# Designing a nanobody against a Chloroflexota DUF1059 domain-containing protein

The target, a DUF1059 domain-containing protein: MVRFVRCNALLSLALDASGKGCRYVAKGDSDDDVLKDMSSHLESVHGVDPSGQKETILASTKTHGS

The starting nanobody, numbered sequentially rather than by an antibody scheme: QVQLVETGGGSVQAGDSLTLSCAASERIDSVALEGWYRQVPGKEREPVAALGIYNGKTNYADSVEGRFTISRDNAKNTMYLRMSSLKPEDTAVYYCAADSLGYHHGVYHYWGQGTQVTVSS

The predicted pose of the binder on its target:
Amino acid sequence: MVRFVRCNALLSLALDASGKGCRYVAKGDSDDDVLKDMSSHLESVHGVDPSGQKETILASTKTHGS
Amino acid sequence: QVQLVETGGGSVQAGDSLTLSCAASERIDSVALEGWYRQVPGKEREPVAALGIYNGKTNYADSVEGRFTISRDNAKNTMYLRMSSLKPEDTAVYYCAADSLGYHHGVYHYWGQGTQVTVSS
Repeated sequence: MVRFVRCNALLSLALDASGKGCRYVAKGDSDDDVLKDMSSHLESVHGVDPSGQKETILASTKTHGS
Repeated sequence: QVQLVETGGGSVQAGDSLTLSCAASERIDSVALEGWYRQVPGKEREPVAALGIYNGKTNYADSVEGRFTISRDNAKNTMYLRMSSLKPEDTAVYYCAADSLGYHHGVYHYWGQGTQVTVSS
């Protein structure tokens, strides 16, 4: 079972490092994996504080496949 | 109800500089990302610049990289877009915008009504 969240579900203004709208997807087998993945992405690429966003990220996280 | 208000638009000549400002009518809690979009009539809005509030990380559309600078004055709660070396193709309505995360455990997006920038050759 794959859990995922799209960056553009959280940040409508996000641009990636190549100057395009961000299409990053955080994925994992668990919500903890997705949270770690998206938190790292938000901070390093967009300069967004990942702390205090846990509930918001998880509320936007969905199950893909099976 | 929160509104973002853009100011500073106008008509200038190619090569000129112009600075846009964006202020909120009320404080927006938990702002994560602020930025600018622009729209030419009949086309979709396109992103121009984004600023991450936590550490000031900036990203720019390729078409404006090196010419435009996004910044923020935290004391005034105001965002700016400094536009240098303006070209006729920069002519558009410019919208400021903000993404709020974690406020009431939700995702919120805020937009201004736009300010016209016209660059003559």

All structures and binding outcomes here were predicted by computer, not measured.

## Round 1: N55T/S100A

Binder N55 in CDR2 rested against target G47, while S100 in CDR3 had no steady partner. Computed binding went up, and the variant became the parent sequence. T55 kept the contact and added a backbone-to-backbone hydrogen bond with G47, while A100 stayed unengaged. Branched threonine may have steadied the loop, although neither replacement was tested alone.

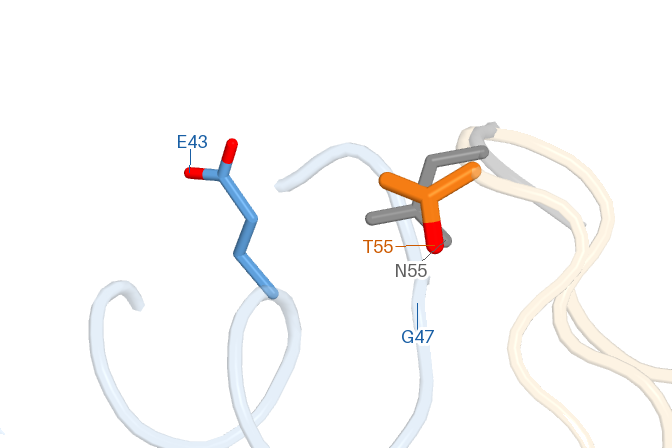
N55T near target E43 and G47, with the old side chain gray, the new one orange and target residues blue. Throughout, dashed lines are the polar contacts of just the one model drawn; the description keeps to bonds found in a majority of the models.

## Round 2: A32M/N59L/V107E

Binder A32 touched target V48, V107 touched target L10, and N59 lay against target L15 while hydrogen-bonding to the V45 backbone. The variant was predicted to bind far more weakly and was dropped. M32 additionally reached target Q53, but L59 lost the hydrogen bond and E107 left L10. Leucine cannot replace an amide's hydrogen bond, and glutamate suits a greasy neighbor poorly, so both may have contributed.

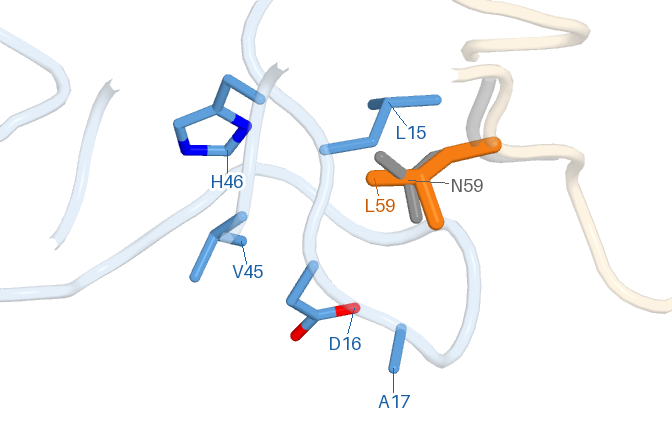
N59L beside target L15, D16, V45 and H46.

## Round 3: I53Y/D99Y

Binder I53 grazed target G47, whereas D99 nestled against target L11, S12 and L13, hydrogen-bonding to the last two. Computed binding went down sharply, and the parent sequence stayed. No reliable pose emerged, but tyrosine was plausibly too bulky for the aspartate's place.

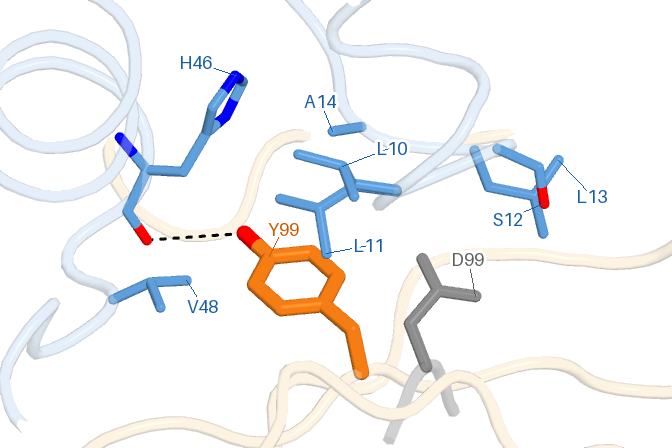
D99Y beside target L11, S12 and L13.

## Round 4: D29S/V31D

Neither of these binder CDR1 residues had a steady target contact. The pair was predicted to bind more tightly and was carried forward. S29 remained free, but D31 hydrogen-bonded to target Q53, and binder S30 paired its backbone with target D49. A polar residue at 31 may have anchored CDR1, outweighing small packing losses elsewhere.

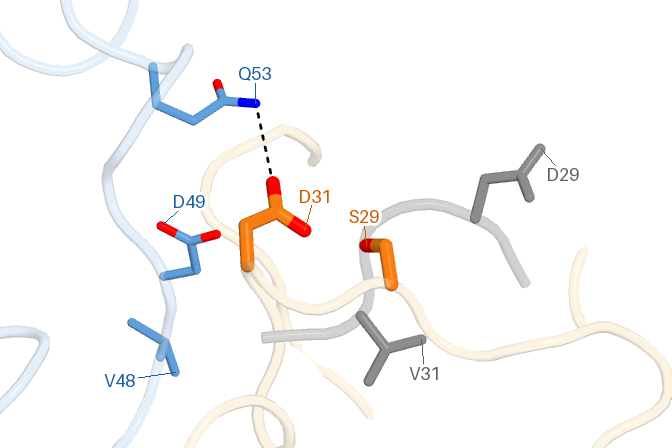
V31D/D29S near target V48, D49 and Q53, with the old binder overlaid on the new pose.

## Round 5: S30L/D99E/G102E

Binder S30 bonded to the target D49 backbone, D99 held the target S12 and L13 backbone, and G102 brushed target Q53. Computed binding went down steeply, so none was kept. L30 and E99 preserved those bonds, and the E102 backbone bonded to target Q53 and T56. However, the pose shifted, losing contacts with target L15, D16 and L42, perhaps to accommodate the longer side chains.

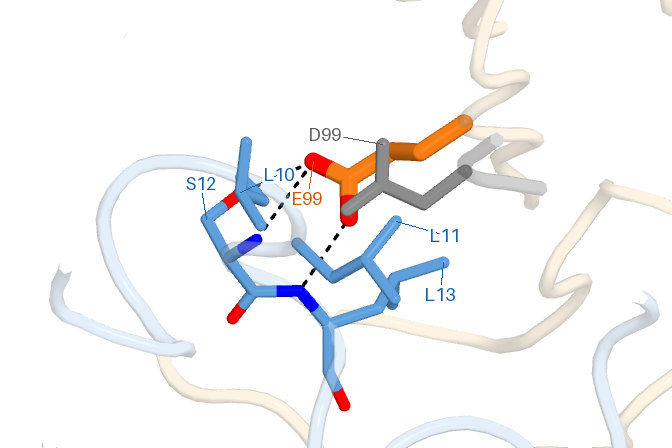
D99E against target L10 through L13.

## Round 6: G52L/Y54R/G56P

Binder G52 and Y54 made backbone hydrogen bonds with target H46 and G47, respectively. Y54 also covered target E43, V48 and D49, while binder G56 skimmed target G47. This combination was predicted to bind much more weakly and was discarded. Without a dependable pose the cause was unclear, though replacing two glycines could have distorted CDR2.

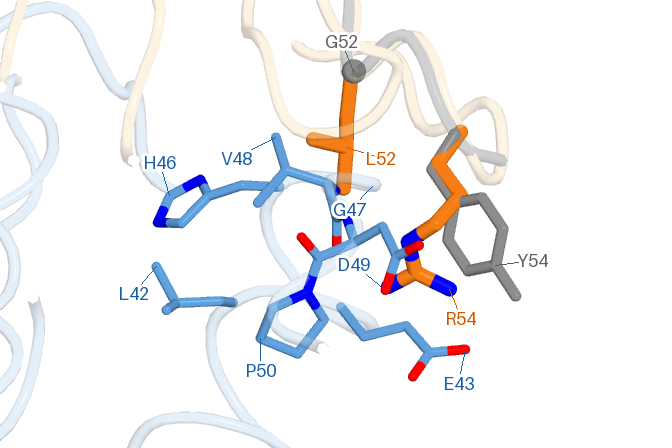
Y54R/G52L overlaid on the earlier pose, near target E43 and H46 through D49.

## Round 7: D99N/Y103G/H109Q

Binder D99 held the target S12 and L13 backbone, H109 bonded to S12 and touched L13, and Y103 had no steady partner. Computed binding went up, giving a new parent sequence. N99 and Q109 preserved their predecessors' contacts, the G103 backbone hydrogen-bonded to target Q53 and T56, and binder V107 settled against target L10. Glycine may have let CDR3 bend closer, but the two amides could also have helped.

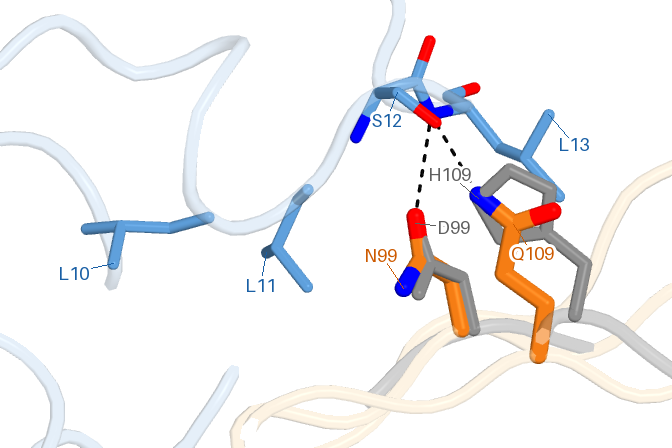
D99N/H109Q beside target L10 through L13.

## Round 8: G52A/G103S/Q109A

The binder's G52 backbone bonded to target H46, its G103 backbone to target Q53 and T56, and Q109 to target S12. Computed binding went far down, leaving the parent sequence in place. All those hydrogen bonds disappeared, although A52 touched target G47. Glycine allows backbone shapes that other residues resist, which may explain why such small side chains were disruptive.

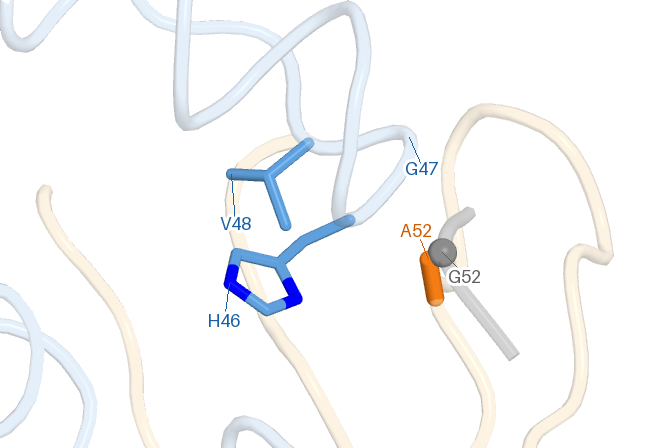
G52A beside target H46, G47 and V48.

## Round 9: G52H/N99F/L101Y

Binder G52 bonded to target H46, N99 to target S12 and L13, and L101 sat among target L10, L11, L42 and Q53. Predicted to bind far more weakly, the variant was set aside. It could not be placed reliably on the target, possibly because three rings crowded closely fitted sites.

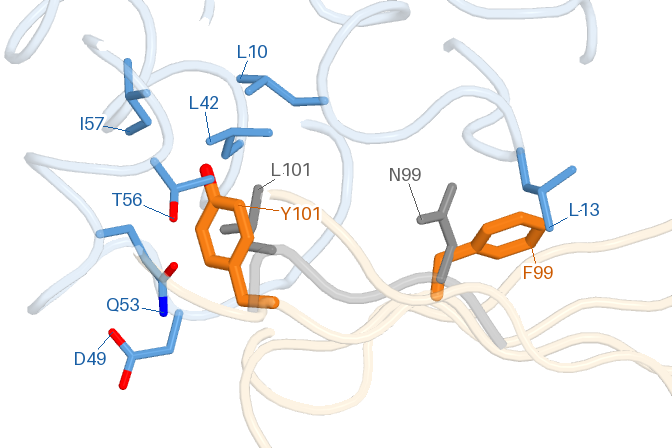
L101Y/N99F overlaid on the earlier pose, near target L10, L13, L42 and Q53.

## Round 10: G56Y/N99F

Binder G56 lightly touched target G47, and N99 gripped the target S12 and L13 backbone. Computed binding went down heavily, and the pair was dropped. The pose moved, leaving Y56 without a partner and F99 only grazing S12. Phenylalanine's side chain cannot make asparagine's hydrogen bonds, which probably contributed.

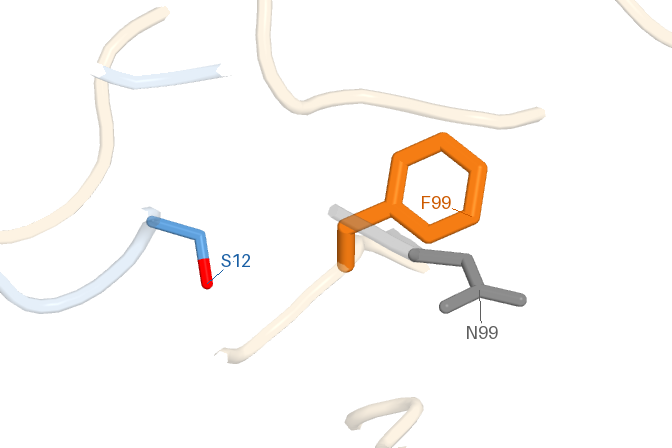
N99F near target S12, with the old binder overlaid on the new pose.

## Round 11: N99D/Y108E/Q109D

Binder N99 and Q109 both engaged target S12 and L13, while Y108 had no regular contact. The result was predicted to bind much more weakly and was not kept. There was no trustworthy pose to inspect. Aspartate had served at 99 earlier, so suspicion fell on the other replacements or on repulsion among three acids in one loop.

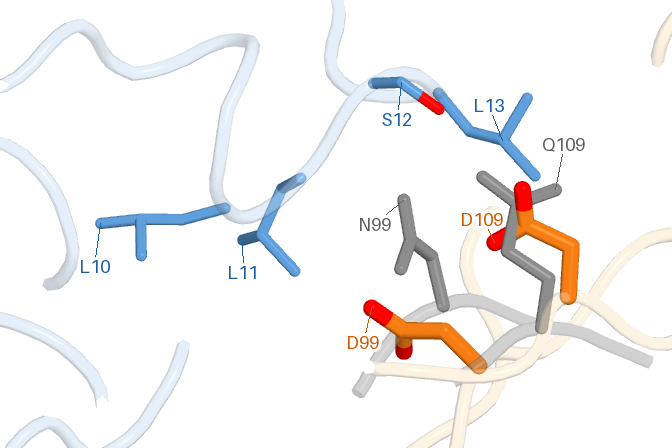
N99D/Q109D overlaid on the earlier pose, beside target L10 through L13.

## Round 12: D31F/Y54W/L101V

Binder D31 bonded to target Q53, Y54 covered target E43, V48 and D49, and L101 reached target L10, L11, L42 and Q53. Computed binding went down sharply, so the parent sequence stood. F31 disengaged, W54 lost E43, and V101 retained only Q53. Valine was probably too short to reach the leucines, and contacts gained elsewhere did not compensate.

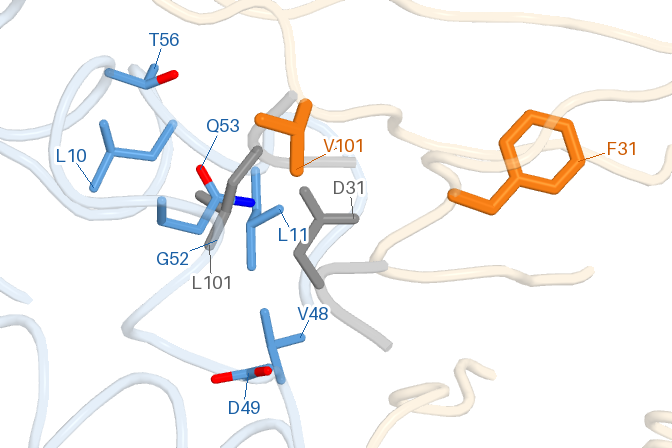
L101V/D31F near target L10, L11, D49 and Q53.

## Round 13: L33R/N99Y/G106Y

Binder L33 lay on target L11, L13 and A14, N99 bonded to that stretch's backbone, and G106 brushed target T56. The trio was predicted to bind far more weakly and was rejected. R33 touched target H46 instead, Y99 met target S12 without hydrogen bonds, and Y106 found no partner. Charge and bulk likely suited the leucine-rich stretch poorly, despite a new salt bridge from binder D62 to target K20.

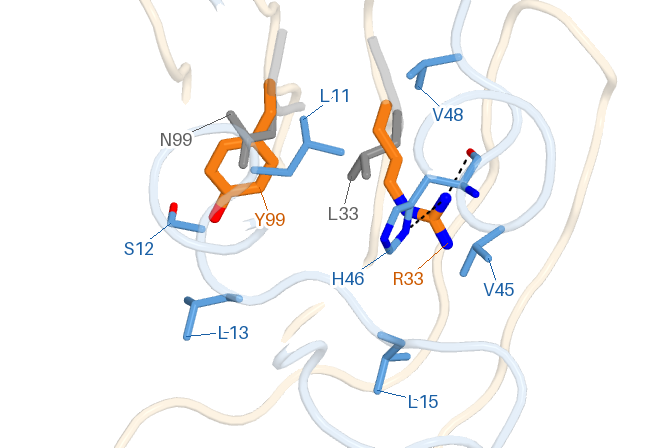
L33R/N99Y near target L11, S12, L13 and H46.

## Round 14: K57L/G103Y

Binder K57 leaned on target H46, and the G103 backbone bonded to target Q53 and T56. Computed binding went down, and neither replacement was retained. L57 kept H46 and added target V45, but Y103 lost the backbone bonds, supporting the idea that glycine mattered there.

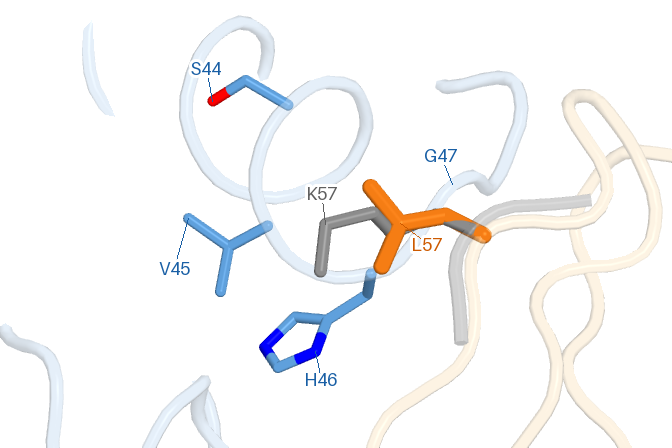
K57L beside target S44 through G47.

## Round 15: I53L/K57R

Binder I53 skimmed target G47, and K57 rested on target H46. Computed binding was essentially unchanged, so the parent sequence stayed. L53 and R57 reproduced those contacts, presumably because each conserved the original chemistry.

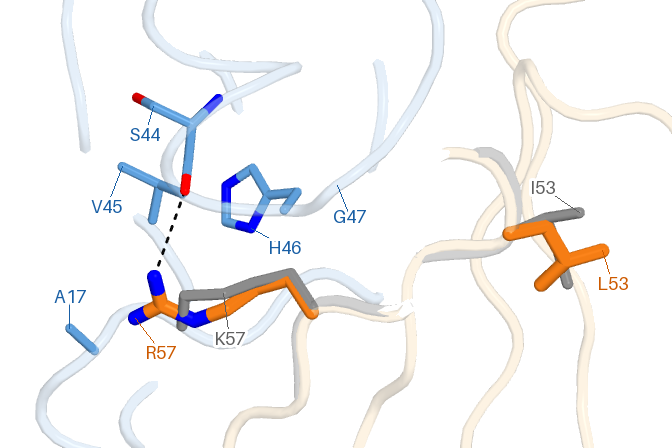
K57R/I53L near target V45, H46 and G47.

## Round 16: S30N/A50Y/L51F

Binder S30 paired with the target D49 backbone, while A50 and L51 just reached target L15 and H46, respectively. This variant was predicted to bind much more weakly and was discarded. N30 and F51 behaved as before, and Y50 met target A14 and hydrogen-bonded to L15 and H46. Yet binder L33, K57 and N59 lost target L13, H46 and D16, respectively, suggesting that added bulk displaced existing contacts.

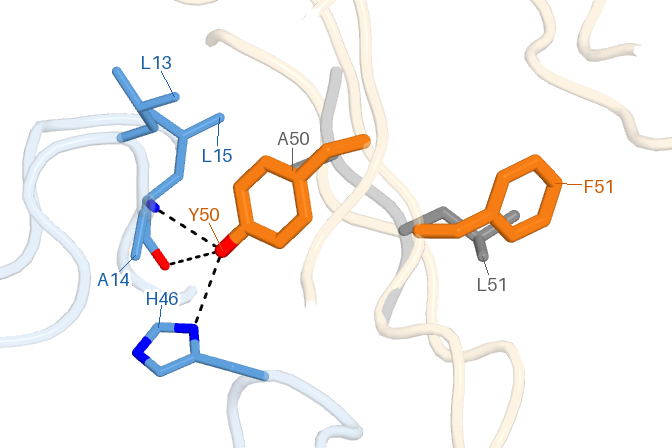
A50Y/L51F beside target L13, A14, L15 and H46.

## Round 17: G103H/Q109Y

Binder G103 bonded to target Q53 and T56, and Q109 engaged target S12 and L13. Computed binding went down, and the pair was left behind. Both new residues kept those interactions, and H103 added hydrogen bonds to target G52 and Q53. The contacts did not explain the decline.

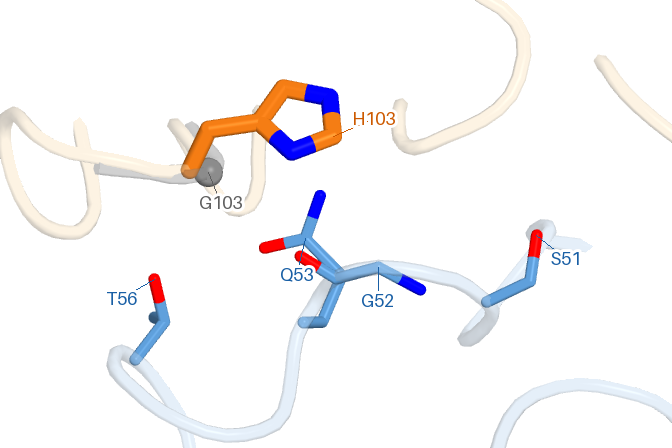
G103H near target G52, Q53 and T56.

## Round 18: S30Y/D31V

Binder S30 and D31 hydrogen-bonded to target D49 and Q53, respectively. With both replaced, the nanobody was predicted to bind more weakly, and the parent sequence was retained. Neither Y30 nor V31 held a steady contact, consistent with a useful polar anchor in CDR1.

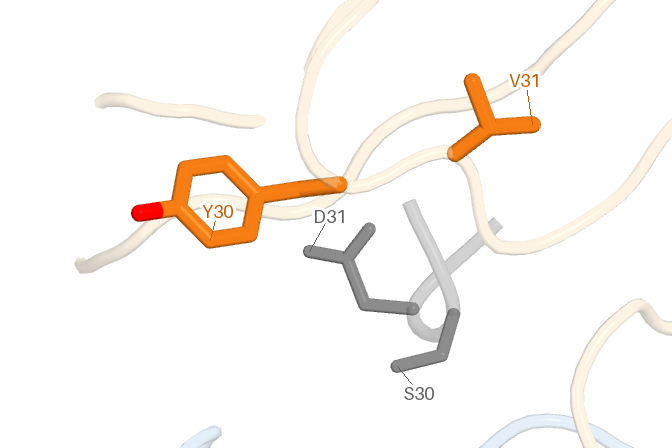
D31V/S30Y, with the old binder overlaid on the new pose and no target residue close enough to draw.

## Round 19: A32P/N99H/Q109D

Binder A32 grazed target V48, while N99 and Q109 held target S12 and L13. Computed binding went down greatly, and the variant was dropped. P32 pressed against V48, but H99 lost the L13 backbone bond and D109 disengaged. The binder's S30 and D31 hydrogen bonds vanished too, so the cost was probably shared between CDR1 and CDR3.

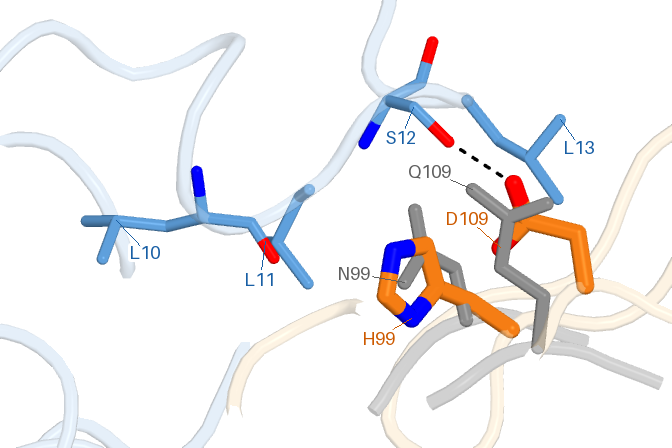
N99H/Q109D beside target L10 through L13.

## The resulting design

The best design came from round 7 and carried D29S/V31D/N55T/D99N/S100A/Y103G/H109Q. It was predicted to bind far more tightly than the starting nanobody, with a confidently modelled interface.

Its sequence: QVQLVETGGGSVQAGDSLTLSCAASERISSDALEGWYRQVPGKEREPVAALGIYTGKTNYADSVEGRFTISRDNAKNTMYLRMSSLKPEDTAVYYCAANALGGHHGVYQYWGQGTQVTVSS

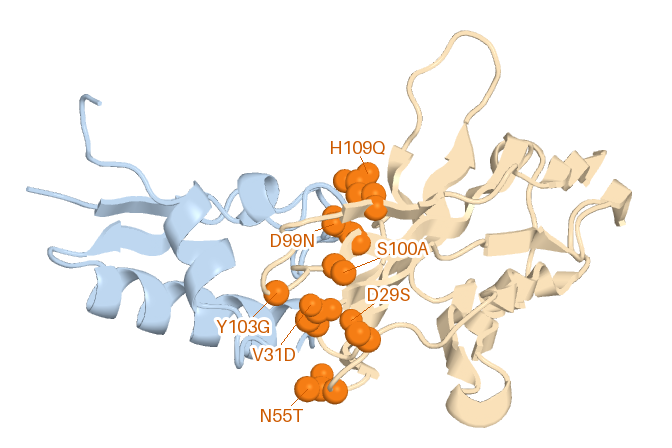
The whole final complex, with the target pale blue, the binder pale orange and side chains that differ from the start as orange spheres.

## What the predictions favored

Along target L10 to L15, the predictions favored hydrophobic packing around compact hydrogen-bonding groups. Binder L33, Y37, P47, L101, V107 and W111 supplied the packing, with L101 also reaching target L42. Position 99 suited a short polar side chain, asparagine or aspartate, bonded to the target S12 and L13 backbone, and 109 suited glutamine or histidine.

Along target V45 to T56, backbone hydrogen bonds dominated, made by binder S30, G52, Y54, T55 and G103. The favored pattern kept glycine at 52 and 103, tyrosine at 54, and polar side chains at 31 and 59, while 57 accepted lysine or arginine.

Variants with rings at binder 50 or 99, any side chain at 52, arginine at 33, or acids at 107 to 109 were all predicted to bind much more weakly. Those replacements always came with others, so individual blame remained an inference. Overall, the predictions favored preserving the close backbone fit and avoiding extra bulk, even where that bulk made new contacts.